The site in question poses a mixed chemical problem. It runs across helix, strand and loop, with greasy side chains lying among acidic and basic ones. A binder has to cover such a surface closely while giving any polar group it buries a substitute for the water it loses.

The target is a DUF6884 domain-containing protein from Flavobacteriales, possibly just one domain of it, and the binder is a 122-residue nanobody. All the structures and outcomes here are computed rather than measured, and real binding may differ.

Target sequence: MLAYCTYCSAKKTHSEELLPAIDLYKSERITAVFNLAKTECRRFLILSGKLGVIEPYQKIDYYDHLLKPSEVDGHAELVASQLKEKKISQLVFFMNSITHDKNIKPYADCIIKAAAKSQISIEFRDAPFSD

Starting nanobody: QVQLVESGGGLVQAGGSLRLSCAASGSIFNILRMGWYRQAPGKQRELVAVIANRGLTAYADSVEGRSTISSDNAKNTVYLQLSSLKPEDTAVYYCNAIERPRGGWDLTNKYWGQGTQVTVSS

Predicted starting complex, target first:
């Protein structure tokens, strides 16, 4: 199964209740990739710095965690396991330029490592919007 | 179809270095990723290093800091430089490629080389 995927956002909606992931993250990039996935009839996943890959309607708590380089290996193991459970065989990962935002690099490193460990096909594309 | 040819394996002393090469040939349309995996006796095949489009790379923990994967896109060839070799690096090293064939928007093909033996003596 092919999924479109992009990383989470720092800007989030504060709520005392669980929110669907797509409503928690305040990002035009995430919304645009989600809409593109719907238009092309693809699964959509969000790479969270805390939770691994999550579904857009999965209800999650507010959190404040930026994936650090030192956490990439452990997070990639989690993500590899999740992708296997979700029966994902191909990913298209949408991202902005690491040159303009170095905080993206741990997420890119995580997803390529997880895909390689699981022998999942991965392709990288430019995201339609910046955060 | 894509054929992968590995070279550069052999016997080396602990602390030494090797450079592995993998050349892809045949009917190549769009290689999305190439990489190296290894399998030691009695163990499962494990990731060593991969390189994808945009120059993105990933390394297994066991070789990070002492390995470098690089590519020559004009030759459809990837290289793995291993240094500070340890007896634990003894394994058969396999090249892997992921390719999207012409007309195969959602389809990808996976290719494996025959493997090249790396033996690190103590």
């Amino acid at each position: 199964m092919l999924a479109y995927c992009t990383y989470c956002s720092a800007k989030k909606t504060h709520s005392e209740e669980l929110l669907p992931a797509i409503d928690l993250y305040k990002s035009e990039r995430i919304t645009a990739v989600f809409n593109l996935a719907k238009t092309e009839c693809r699964r959509f996943l969000i790479l969270s710095g805390k939770l691994g890959v999550i579904e857009p309607y999965q209800k999650i708590d507010y959190y404040d965690h930026l994936l650090k380089p030192s956490e990439v290996d452990g997070h990639a193991e989690l993500v590899a396991s999740q992708l296997k459970e979700k029966k994902i065989s191909q990913l298209v990962f949408f991202m902005n330029s690491i040159t303009h935002d170095k905080n993206i690099k741990p997420y890119a490193d995580c997803i390529i490592k997880a895909a390689a460990k699981s022998q999942i096909s991965i392709e990288f594309r430019d995201a339609p919007f910046s955060d | 179809q894509v054929q992968l040819v590995e070279s550069g394996g052999g016997l080396v002393q602990a602390g030494g270095s090797l450079r592995l090469s993998c050349a892809a040939s045949g009917s190549i349309f769009n290689i999305l990723r190439m990489g190296w995996y290894r399998q030691a006796p009695g163990k499962q095949r494990e990731l060593v290093a991969v390189i994808a489009n945009r120059g993105l790379t990933a390394y297994a923990d066991s070789v990070e800091g002492r390995s470098t994967i690089s590519s020559d896109n004009a030759k459809n060839t990837v290289y793995l430089q291993l240094s500070s070799l340890k007896p634990e690096d003894t394994a058969v090293y396999y090249c892997n490629a992921i390719e999207r064939p012409r007309g195969g928007w959602d389809l990808t093909n996976k290719y494996w080389g025959q493997g090249t033996q790396v033996t690190v003596s103590s």

Numbering runs sequentially along each chain, with no antibody scheme. Each variant is built on the best design so far and compared with it. At first that is the starting nanobody, which has no reliably predicted position on the target.

## Variant 1: R100N and T108D

According to the prediction, R100N with T108D appears to compromise binding. Both sit in the binder's CDR3 loop, where one removes a positive charge and the other adds a negative one. Neither parent nor variant docks convincingly, so there are no contacts to explain the decline.

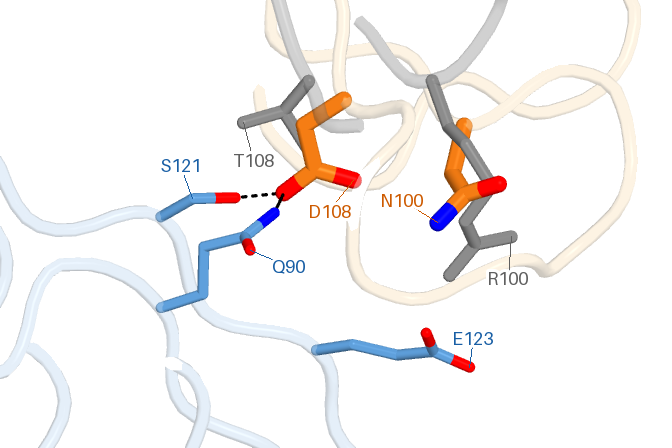
R100N and T108D with target Q90, S121 and E123; old side chains are gray, new ones orange and target residues blue. Only one of the repeated predictions is pictured each time, with dashes for its possible hydrogen bonds; the description keeps to bonds found in a majority of the models.

## Variant 2: D106W

The D106W variant is predicted to bind less strongly than the starting design. A large aromatic ring replaces a small acid in CDR3, offering more surface to bury, but the binder's placement remains uncertain and the cause of the drop is unclear.

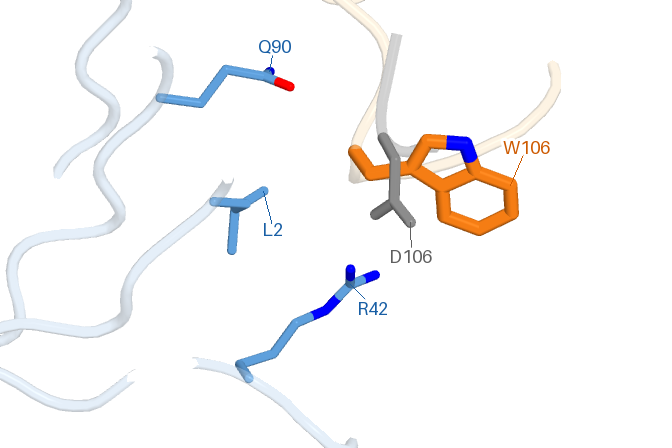
D106W with target L2, R42 and Q90.

## Variant 3: T108P

In modelled binding, the T108P variant underperforms the starting design. Proline restricts the CDR3 backbone and removes threonine's hydroxyl. With no dependable complex before or after, we cannot tell whether either matters.

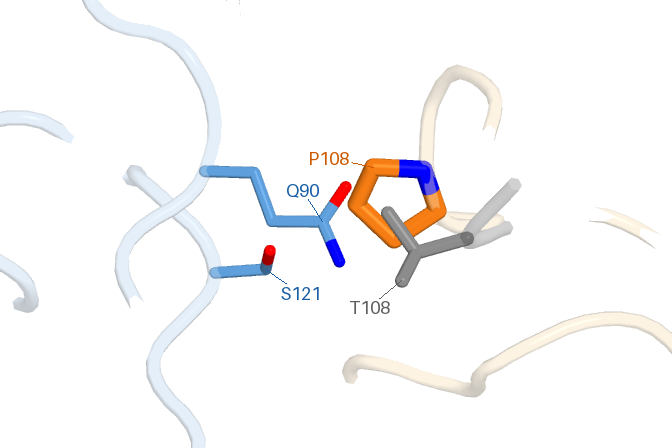
T108P with target Q90 and S121.

## Variant 4: R54Y and R100Y

Swapping in R54Y and R100Y is expected to leave the nanobody a weaker binder. Tyrosines replace arginines in CDR2 and CDR3, trading positive charge for aromatic surface. Again no trustworthy binding mode emerges to explain the result, and the starting design stays.

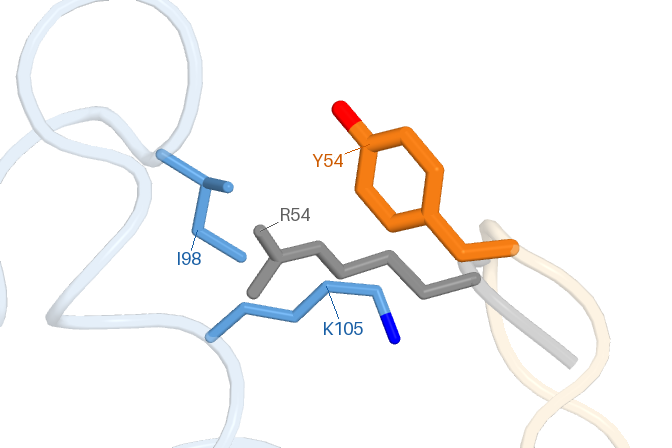
R54Y with target I98 and K105, the old binder laid onto the new pose.

## Variant 5: R33L

Introduce R33L and what you get is a large improvement in predicted binding. The binder now takes up a well-defined position, with L33 in CDR1 nestled against target I112, A115 and A116 on a helix and I122 on a strand.

All these partners are hydrophobic. Arginine would bring them a charge that is costly to bury, whereas leucine offers matching hydrocarbon surface, which probably explains the gain. R33L is carried forward, and this becomes the best design so far.

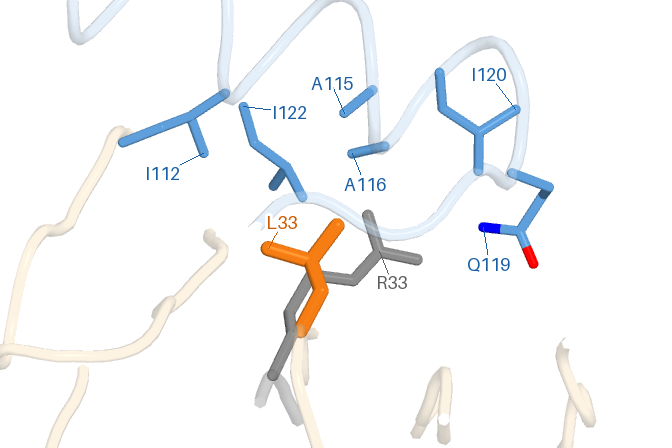
R33L with target I112, A115, A116 and I122.

## Variant 6: N53Y

When N53Y is introduced into the best design so far, predicted binding is greatly weakened. In CDR2, N53 lies against target E123 and F124 and hydrogen bonds to the F124 backbone. Y53 keeps no stable contact with the target.

Elsewhere, binder L56 picks up target I112, while binder K110 loses its hydrogen bond to the backbone of target Q119. A short amide seems to suit this strand, reaching the backbone where a long, rigid ring cannot.

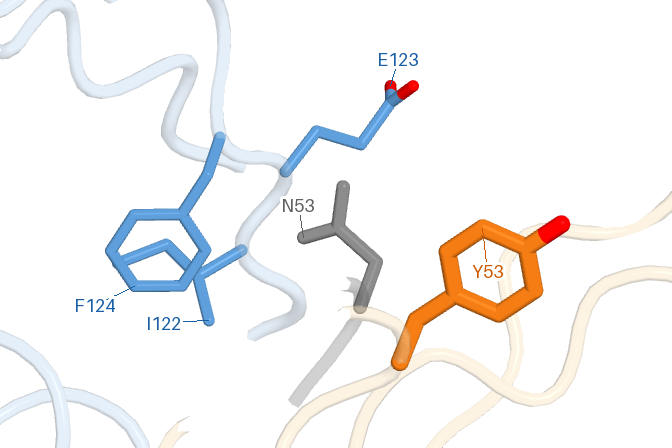
N53Y with target I122, E123 and F124.

## Variant 7: A52Y

By the model's account, A52Y appears to compromise binding severely. The methyl group of A52, in CDR2, rests against target F124, and with tyrosine there the complex is no longer well defined. A ring beside another ring may sound attractive, but the likely reading is that this close approach leaves room only for something small.

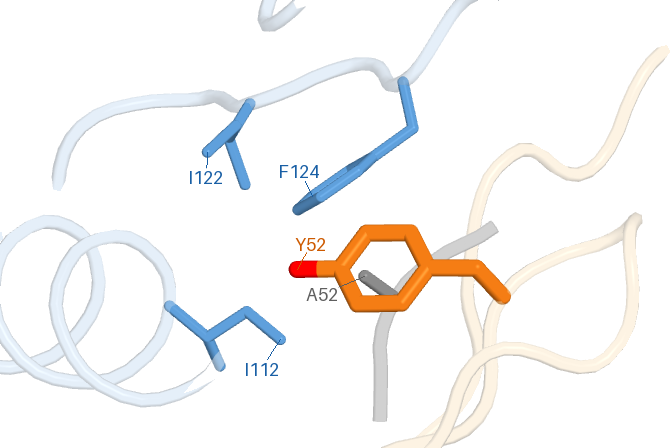
A52Y with target I112, I122 and F124.

## Variant 8: L56I and K110Y

The variant carrying L56I and K110Y is computed to bind less strongly than the best design so far. In CDR2, isoleucine keeps the contact that leucine makes with target F124. In CDR3, K110 lies along target Q119 and hydrogen bonds to its backbone, whereas Y110 only grazes that residue.

The looser hold on Q119 is the more visible change, but isoleucine also branches differently from leucine, and the two effects cannot be separated.

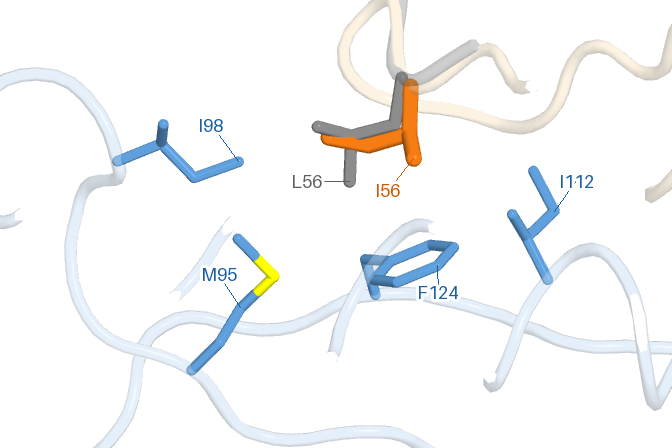
L56I with target M95, I98, I112 and F124.

## Variant 9: T57N and A58I

With T57N and A58I, modelled binding falls far short of the best design so far. In the parent's CDR2, T57 merely brushes target K105 and D109, while A58 sits against target D109 and K113. The variant has no reliable placement. A branched isoleucine could crowd the helix where alanine fits, though T57N may contribute too.

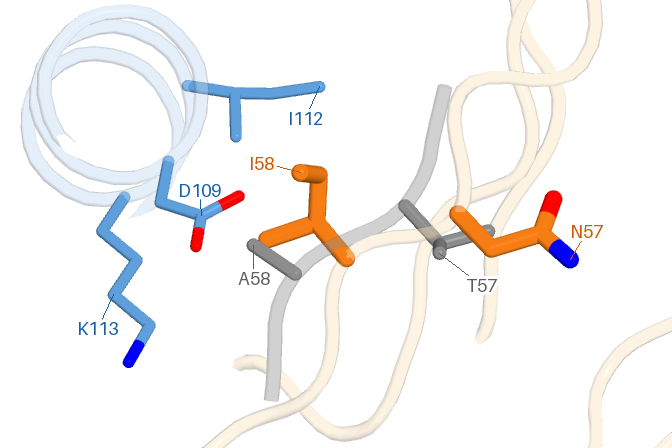
T57N and A58I with target D109, I112 and K113.

## Variant 10: R54G and K110Q

Swapping in R54G and K110Q is predicted to make a much weaker binder. R54 in CDR2 does double duty, lying against target F124 and forming a salt bridge with target D126. Glycine can do neither, and it makes the loop more flexible.

Glutamine meanwhile replaces the CDR3 lysine that holds target Q119. The variant no longer docks convincingly, and either substitution could be responsible.

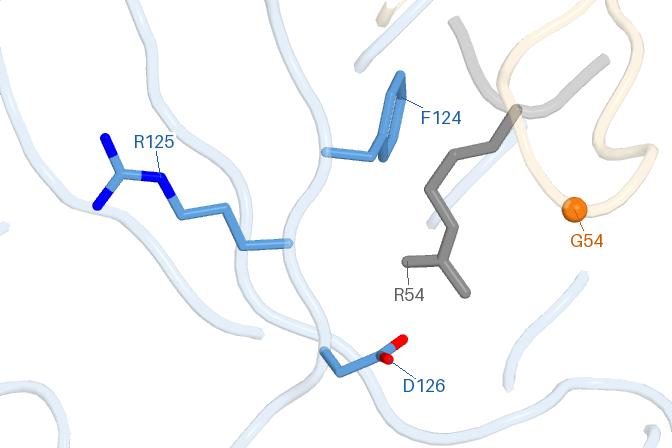
R54G with target F124, R125 and D126.

## Variant 11: V50W and A58L

Introduce V50W and A58L, and the prediction is a steep decline in binding. Both CDR2 positions face the target helix, V50 touching I112 and A58 touching D109 and K113. With both enlarged, the binder's position becomes uncertain.

This echoes the variant containing A58I and suggests little spare room along the helix, although position 58 is never changed alone in these comparisons.

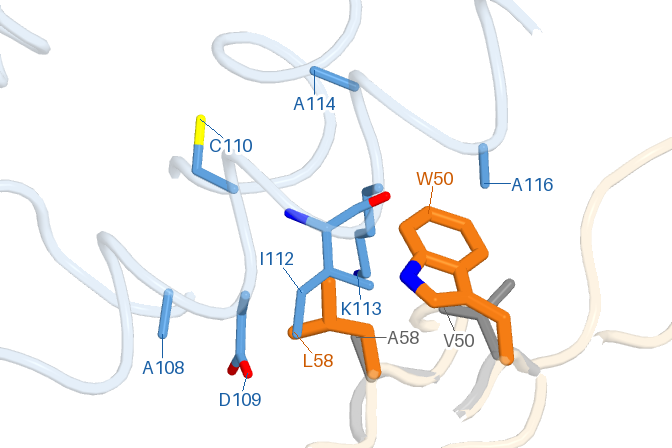
V50W and A58L with target D109, I112, K113 and A116, the variant laid onto the earlier design's pose.

## Variant 12: L33R and T108N

When L33R and T108N are introduced, computed binding is sharply weakened. The restored CDR1 arginine hydrogen bonds to the backbone of target I120, but leucine's packing against target I112, A115, A116 and I122 is gone. In CDR3, N108 keeps threonine's contact with target Q90 and adds hydrogen bonds to Q90, through backbone, and to S121.

The rest of the interface suffers. Binder Y37 loses its hydrogen bond to target Q119, binder L47 leaves target K113, and binder N53 leaves target E123. Binder R100 also ends up near the like charge of target R125. Given variant 5, the arginine is the likely cause, and the new hydrogen bonds do not appear to compensate.

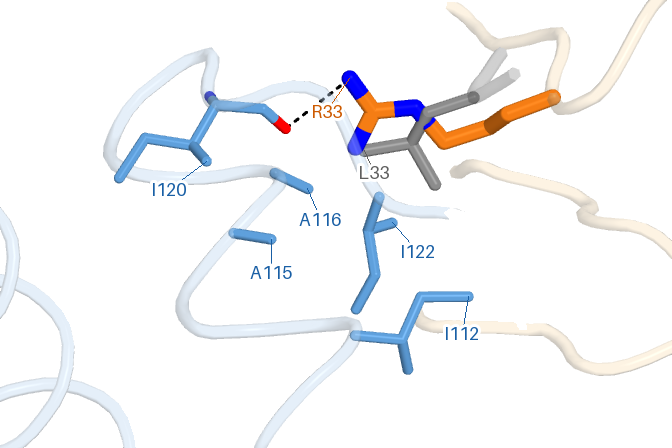
L33R with target I112, A115, A116, I120 and I122.

## Variant 13: N53E and R100D

In the prediction, N53E with R100D appears to compromise binding badly. In the parent, CDR3's R100 forms a salt bridge with target E123, while CDR2's N53 touches that same glutamate and bonds to the backbone of target F124.

The variant puts acids at both positions, and no credible complex remains. Repulsion from E123 is a plausible reason, though the share of each substitution is unknown.

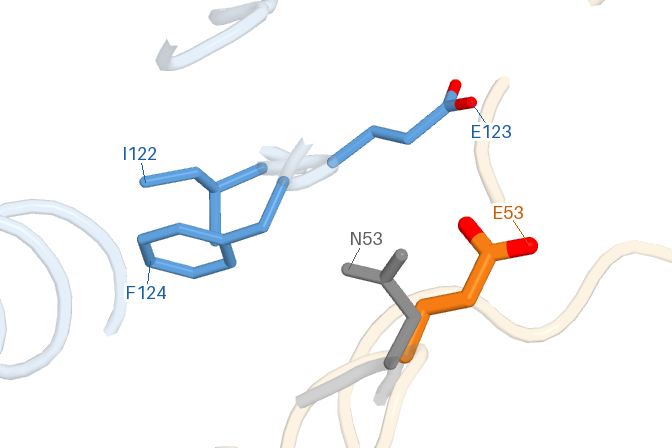
N53E with target I122, E123 and F124, the variant laid onto the earlier design's pose.

## Variant 14: L32T and T108A

The variant with L32T and T108A is predicted to bind more strongly than the best design so far. In CDR1, L32 simply leans on target S121. T32 hydrogen bonds to S121 and to the backbone of target I122, and also touches E123. A small hydroxyl-bearing side chain seems well matched to this polar stretch of strand.

In CDR3, A108 gives up threonine's contact with target Q90 and only skims S89 and Q119 to S121. The loop gains elsewhere: binder P101 meets target S89, binder D106 makes a backbone hydrogen bond to S89, and binder G104 pairs backbone to backbone with target M1. Binder K110 loses its hydrogen bond to target Q119, so that bond seems dispensable here.

The smaller alanine may let the loop settle differently, but the credit belongs to the pair. Both substitutions are carried forward.

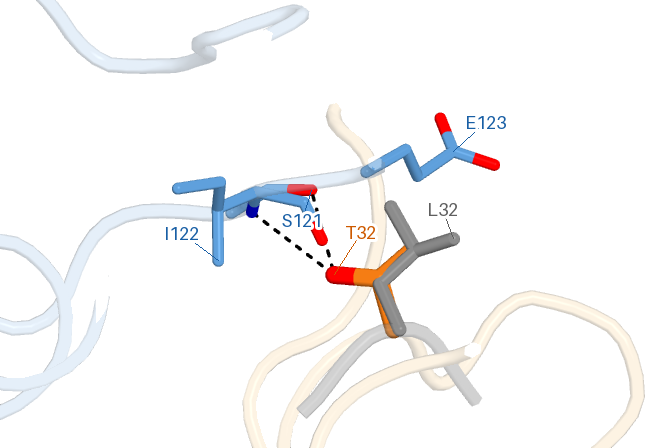
L32T with target S121, I122 and E123.

## Variant 15: G104P

The G104P variant's modelled binding parallels that of the best design so far. The backbone hydrogen bond from this CDR3 position moves from target M1 to L2, and the proline ring rests against L2. Binder D61, in the framework, also comes into contact with target D73, another acid. The changes seem to amount to an even trade, and glycine stays.

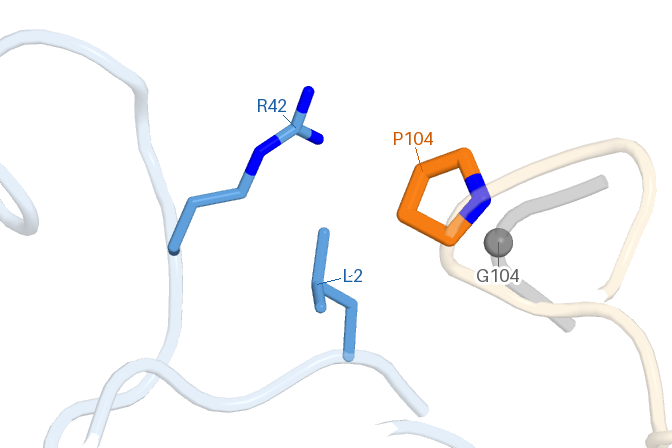
G104P with target L2 and R42.

## Variant 16: E99N and W105F

Swapping in E99N and W105F is expected to leave an about equally good binder. Both are in CDR3. Position 99 hardly reaches target S121 with either side chain, while F105 fails to keep tryptophan's contact with target M1.

The backbone hydrogen bonds from binder G104 to target M1 and binder D106 to target S89 also disappear, and binder W112 gains a contact with target Q119. Either that offsets the losses or the loop tip contributes little. Neither substitution is kept.

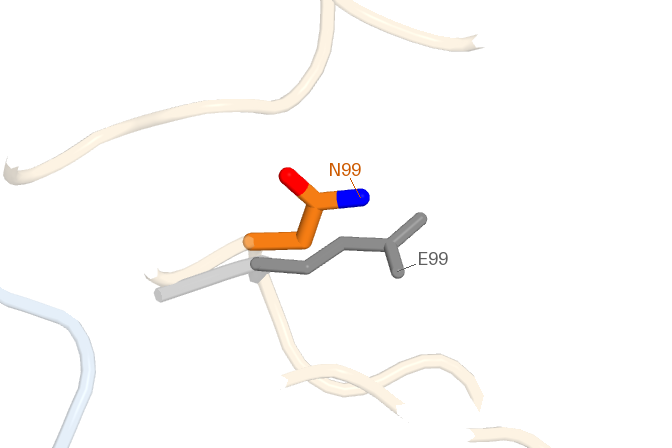
E99N, with no target residue close enough to be drawn.

## What this target wants

The best design overall is variant 14, which carries L32T, R33L and T108A. It has a confidently modelled interface and is predicted to bind far better than the start.

Final nanobody: QVQLVESGGGLVQAGGSLRLSCAASGSIFNITLMGWYRQAPGKQRELVAVIANRGLTAYADSVEGRSTISSDNAKNTVYLQLSSLKPEDTAVYYCNAIERPRGGWDLANKYWGQGTQVTVSS

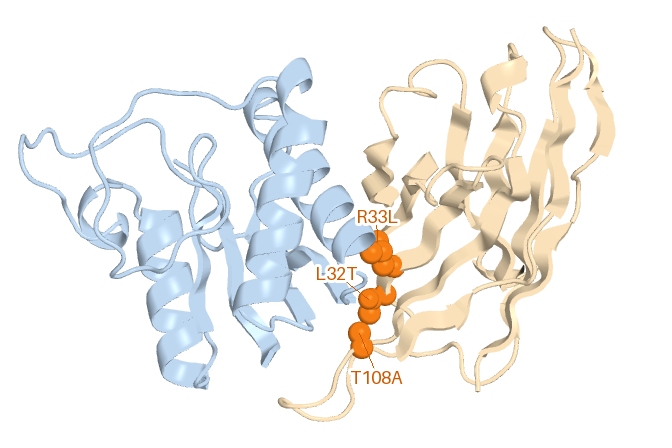
The final complex, with the target pale blue, the binder pale orange and the side chains that differ from the start as orange spheres.

Above all, the predictions favor a hydrophobic side chain at binder position 33, where leucine meets target A115, A116 and I122. Binder L47, V50 and A58 extend the packing along the target helix, and A52 and L56 lie against target F124. Positions 50, 52 and 58 appear to need compact side chains, with the clearest evidence at 52.

Along the target strand, the predictions favor short polar residues, with binder T32 bonding to S121 and the I122 backbone, and binder N53 to the F124 backbone. Positive charges complement the strand's acids, binder R100 pairing with E123 and binder R54 with D126. Binder Y37 and N96 hydrogen bond to target Q119, though neither is tested by substitution. Alanine at binder position 108 is favored in company with T32, and the CDR3 tip tolerates some change.

The things to avoid, as modelled, are arginine at binder position 33, tyrosine at 52 or 53, added bulk against the helix, and acids facing target E123.